Designing a minibinder for a Streptomyces MmcQ/YjbR family protein

How does a small helical protein grip a surface built largely from loops, where aromatic rings lie among charged side chains and exposed backbone? It has to cover the greasy parts while giving partners to the polar groups it takes out of water. That is the problem posed by this site on an MmcQ/YjbR family DNA-binding protein from Streptomyces.

The target sequence is: MDGQELQKIARDHTAALPGTDQEHRFDPDWELHKVGGKVFMLMTDMPGRPVVILKADPDDATALRKQYADITPGYHMNKGHWITMQGGDIIDAKLVKELVTDSYRLVAGALPKAKQPVDPHTHNPHA

The starting binder, 64 residues long, is: PVITEEEMEEVVRYLLDAIFEPDEELDEDAHEGMALPIYKVAGGKADEKELLPAAKELVKRIRQ

All structures and binding effects here are computed predictions, not experimental measurements. Each variant is made from, and compared with, the best design so far, called the reference. Substitutions are always in the binder.

What happens on changing glutamate 10 to aspartate and tyrosine 14 to phenylalanine, both in the first helix? Glu10 has no lasting contact, while Tyr14 hydrogen-bonds to target Glu23 and lies against target Arg25, Phe26 and Leu32. Predicted binding is greatly reduced, and the variant cannot be placed reliably. Losing the tyrosine hydroxyl is a plausible cause, though the two substitutions cannot be separated.

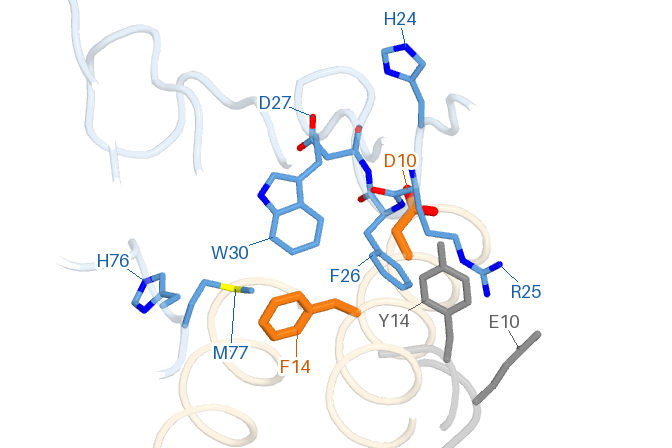
Tyrosine 14 to phenylalanine and glutamate 10 to aspartate are laid onto the reference pose, with old side chains gray, new ones orange and target residues, including Arg25 and Phe26, blue. Throughout, dashed lines are the polar contacts of just the one model drawn; the discussion ignores those that don't recur across predictions.

How about leucine 16 to phenylalanine with leucine 36 to lysine? Leu16, in the first helix, makes no regular contact, and Leu36, in the second, grazes target Tyr75 and His76. The variant ranks worse and has no dependable pose, leaving no contacts to explain why.

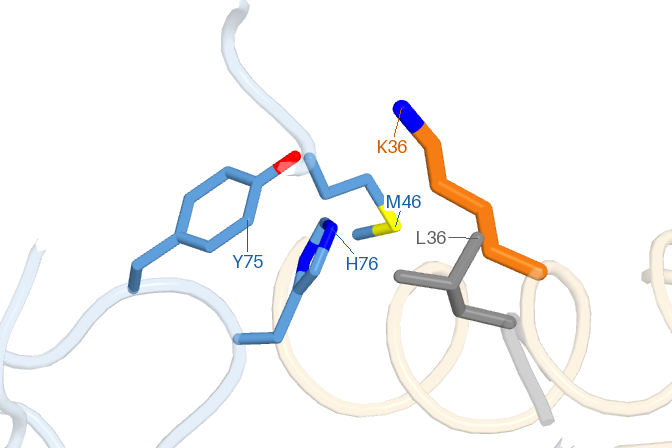
Leucine 36 to lysine is shown with target Met46, Tyr75 and His76.

What does proline 37 to methionine do? This second-helix proline rests on target Phe26. Predicted binding is improved, and the variant becomes the reference. Met37 touches both Phe26 and Trp30 of the target. Its flexible, nonpolar side chain probably suits these rings, and removing proline may also steady the helix.

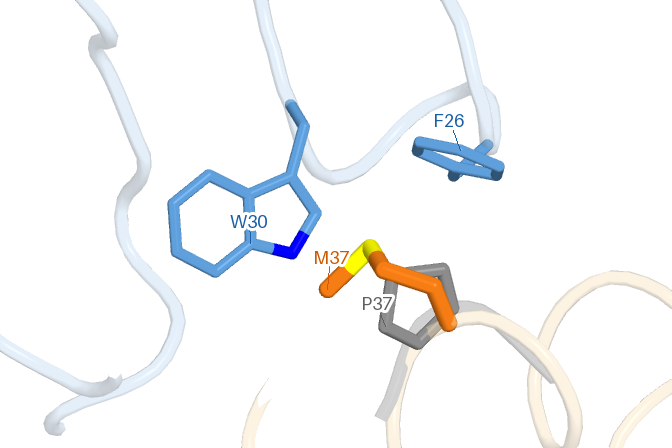
Proline 37 to methionine is shown with target Phe26 and Trp30.

What follows from alanine 30 to tyrosine? Ala30, early in the second helix, sits against target Asn78. The substitution is predicted to be very damaging. Tyr30 finds no stable contact, and although binder Asp27 gains a hydrogen bond to Asn78, binder Glu24 loses one and binder Ile19 leaves target Trp82. The ring probably does not fit.

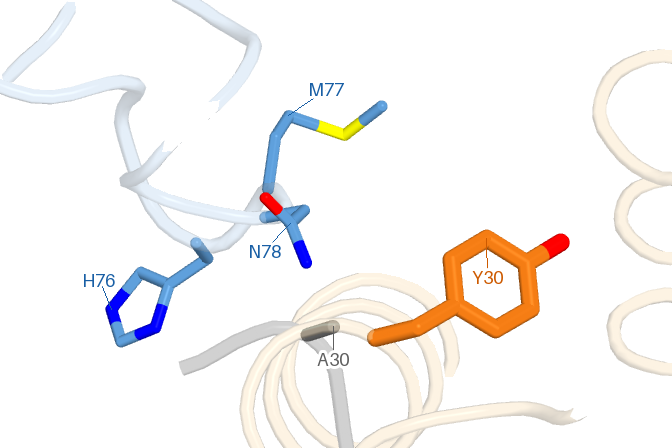
Alanine 30 to tyrosine appears beside target His76, Met77 and Asn78.

How does tyrosine 14 to leucine fare alongside leucine 36 to isoleucine? In the reference, Tyr14 hydrogen-bonds to target Lys34 in addition to its earlier contacts, and Leu36 touches target Met46 and His76. The variant is predicted to bind more weakly. Ile36 keeps both partners, whereas Leu14 retains only target Arg25 and Phe26. This suggests that nonpolar contact alone cannot replace tyrosine's reach and hydroxyl.

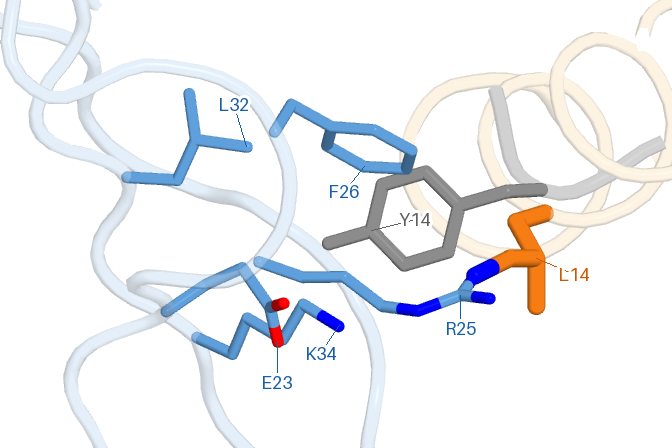
Tyrosine 14 to leucine appears among target Glu23, Arg25, Phe26, Leu32 and Lys34.

What of aspartate 17 to isoleucine with glutamate 24 to asparagine? First-helix Asp17 hydrogen-bonds through its backbone to target Lys38, and Glu24, in the following loop, bonds to target Asn78. This pair ranks far worse, with no trustworthy pose. Asparagine may be too short to reach Asn78, or removing two negative charges may matter at this lysine-rich site.

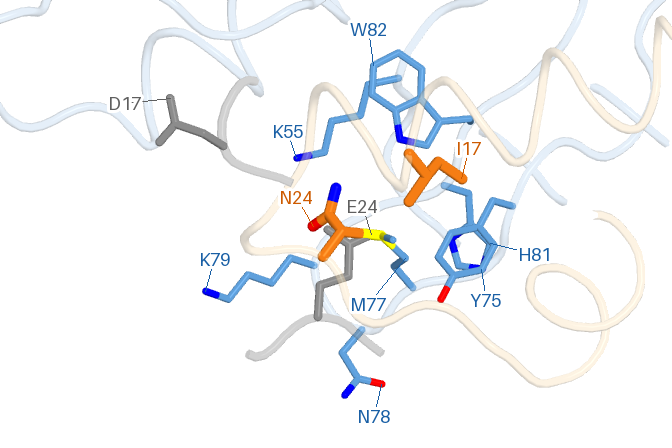
Aspartate 17 to isoleucine and glutamate 24 to asparagine are shown with target residues including Asn78 and Lys79.

Does changing histidine 31 to glutamine matter? His31, in the second helix, has no persistent target partner. Predicted binding is essentially unchanged, and the reference stays. Gln31 has no partner either, which probably explains the tolerance.

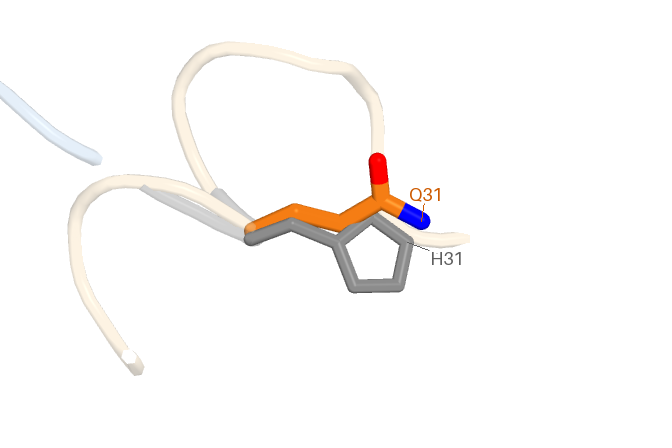
Histidine 31 to glutamine is shown, with no target residue near enough to draw.

What comes of glutamate 25 to glutamine with glycine 33 to alanine? The loop backbone at Glu25 hydrogen-bonds to target Asn78, and second-helix Gly33 brushes target His76. Predicted binding is reduced. Gln25 keeps the bond and Ala33 settles against His76, but binder Tyr14 loses its bond to target Lys34. The local contacts offer no clear explanation.

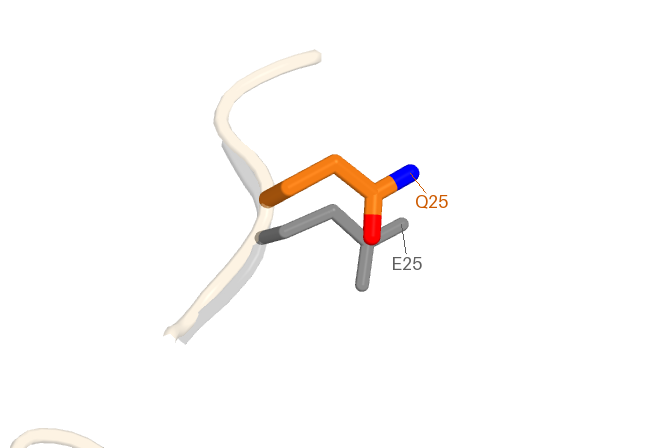
Glutamate 25 to glutamine is shown, with no target residue in drawing range.

How does the first helix take leucine 15 to glutamine and isoleucine 19 to valine? Leu15 touches target Phe26, while Ile19 nestles among target Val39, Met77 and Trp82. The variant is predicted to bind worse. Gln15 loses its contact and Val19 no longer reaches Trp82, although binder Asp29 gains hydrogen bonds to target His76. Poorer nonpolar coverage is the likely cost.

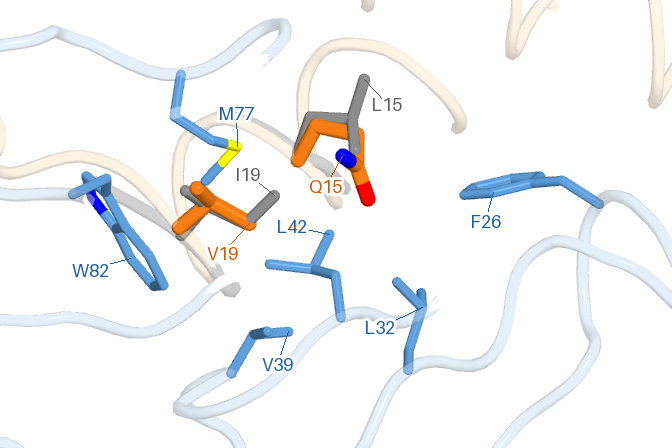
Leucine 15 to glutamine and isoleucine 19 to valine appear with target residues including Phe26, Val39, Met77 and Trp82.

What does alanine 30 to leucine do, where the methyl group meets target Asn78? It is predicted to be damaging. Leu30 lies against target Met77 instead, and despite new contacts between binder Asp29 and target His76, binder Tyr14, Ile19 and Glu25 lose their links to target Lys34, Trp82 and Asn78, respectively. Extra bulk seems to shift the binder.

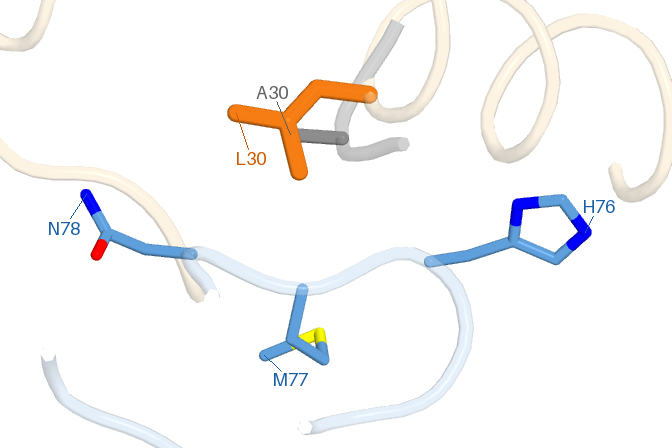
Alanine 30 to leucine appears beside target His76, Met77 and Asn78.

What about valine 2 to proline with aspartate 29 to serine? Val2, near the chain's start, has no regular contact, while the binder's second-helix Asp29 touches target Lys79 and forms a salt bridge with it. The variant is predicted to bind more tightly, and both substitutions are carried forward. Ser29 gives up the salt bridge but still touches Lys79, and it hydrogen-bonds to the backbone of target His76 and Met77. Pro2 makes no contact, so serine's fit to this loop is the likelier, though unproven, cause.

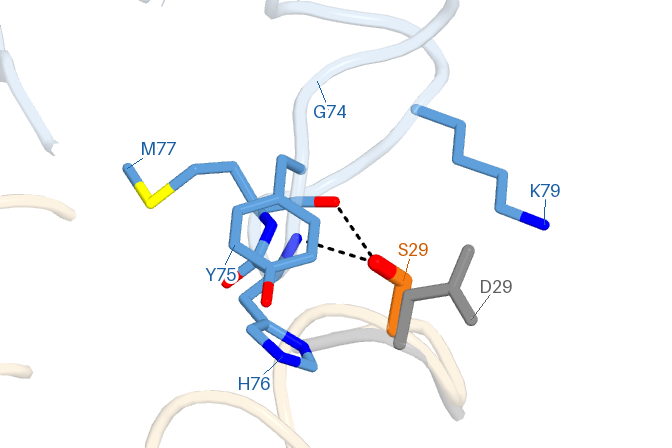
Aspartate 29 to serine is shown with target residues including His76, Met77 and Lys79.

How do leucine 26 to proline and isoleucine 38 to methionine fare? Loop residue Leu26 only skims target Asn78, and second-helix Ile38 has no lasting contact. The variant ranks better and becomes the reference. Neither position gains a contact, but binder Glu10 forms a salt bridge with target Arg25 and binder Tyr14 meets target Leu32. The effect may be indirect, perhaps through proline stiffening the loop.

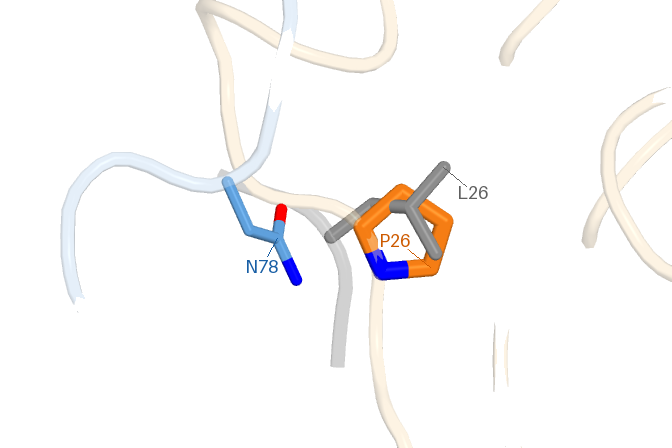
Leucine 26 to proline is shown with target Asn78.

What results from phenylalanine 20 to tyrosine with alanine 30 to methionine? Loop residue Phe20 hydrogen-bonds through its backbone to target Lys38, and Ala30 now rests on target Met77. Predicted binding is sharply reduced. Tyr20 keeps its bond, but Met30 has no settled contact, and binder Glu25 and Asp27 lose their backbone bonds to target Asn78. Crowding at position 30 could be displacing the loop.

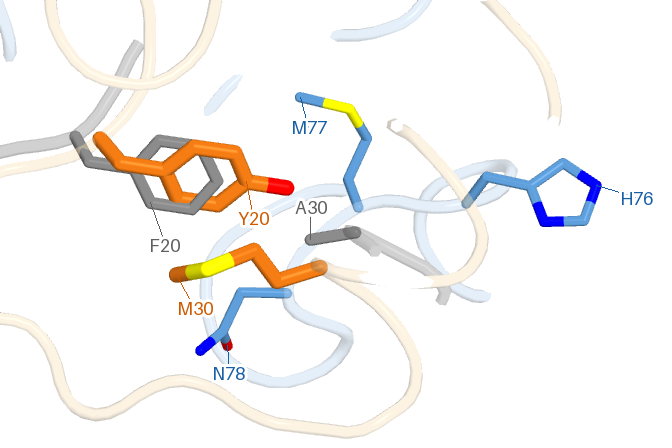
Phenylalanine 20 to tyrosine and alanine 30 to methionine appear with target His76, Met77 and Asn78.

And alanine 30 to valine with glutamate 57 to lysine? Ala30 touches target Met77, while third-helix Glu57 has no regular partner. The pair ranks far worse. Val30 touches target Met77 and Asn78, and some contacts form elsewhere, but binder Glu10, Glu24 and Ser29 lose polar links to target Arg25, Asn78 and Met77, respectively. Valine may already be too bulky, though the charge reversal could contribute.

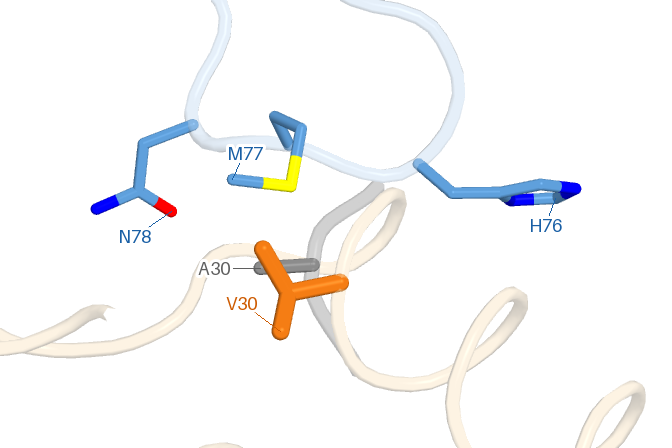
Alanine 30 to valine appears beside target His76, Met77 and Asn78.

What happens with alanine 30 to arginine and lysine 40 to glutamine? Ala30 lies on target Met77, while second-helix Lys40 touches target Asp27 and forms a salt bridge with target Asp29. The variant is predicted to bind much more weakly, and no reliable pose emerges. Crowding and the loss of lysine's charge are both plausible causes.

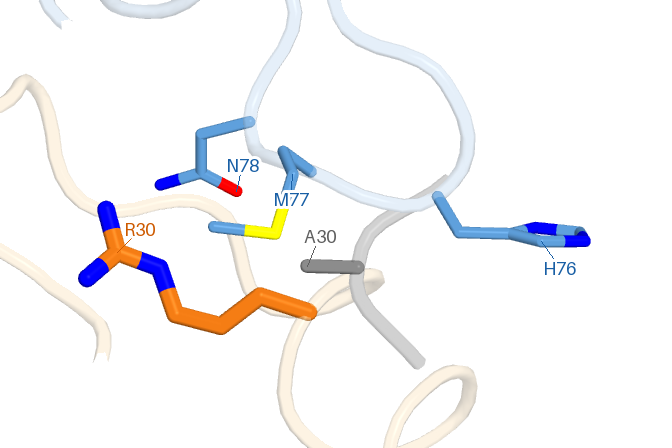
Alanine 30 to arginine is laid onto the reference pose beside target His76, Met77 and Asn78.

How does aspartate 27 to serine combine with alanine 30 to valine? The binder's loop residue Asp27 lies against target Asn78, bonds to it through its own backbone, and bonds to the backbone of target Lys79. Ala30 meets target Met77. The combination is predicted to be very damaging. Ser27 bonds to Asn78 but not Lys79, Val30 touches Met77 and Asn78, and among other shifts binder Ile19 leaves target Trp82. Both Val30 variants rank far worse, which casts suspicion on valine without isolating it.

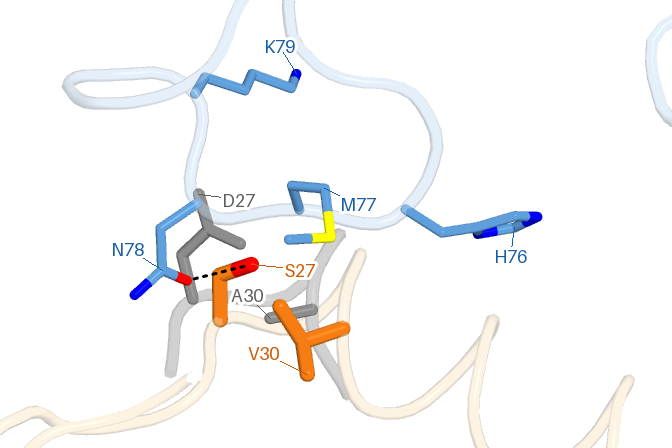
Aspartate 27 to serine and alanine 30 to valine appear with target His76, Met77, Asn78 and Lys79.

The best design overall carries Pro2, Pro26, Ser29, Met37 and Met38. It ranks far better than the start, and its interface is modelled with confidence.

Its sequence is: PPITEEEMEEVVRYLLDAIFEPDEEPDESAHEGMALMMYKVAGGKADEKELLPAAKELVKRIRQ

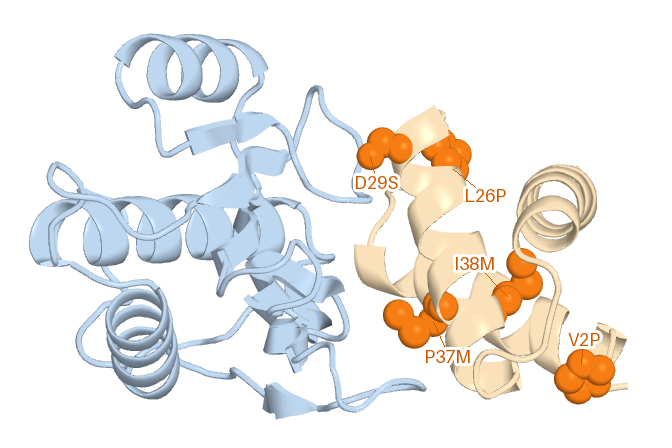
The final complex shows the target in pale blue and the binder in pale orange, with side chains that differ from the start as orange spheres.

What, then, does this target want? The predictions favor nonpolar cover for its aromatic rings. In the final model, binder Val11 and Val41 meet target Phe26, binder Leu36 and Met37 meet target Trp30, and binder Ile19 reaches target Val39, Met77 and Trp82. They also favor tyrosine at binder position 14, which combines ring contact with hydrogen bonds to target Glu23 and Lys34.

The favored polar contacts rely heavily on backbone. Binder residues 17, 18 and 20 use theirs to hold target Lys38 and Val39, while binder Glu24, Glu25, Asp27 and the small Ser29 engage the target loop from His76 to Lys79. Binder Glu10 and Lys40 add salt bridges. The predictions argue against stripping the hydroxyl from position 14, trimming nonpolar contact at 15 and 19, or removing the loop's acidic side chains, although that evidence comes from paired substitutions. Most consistently, they favor keeping alanine at position 30, since every variant with a larger residue there ranks worse.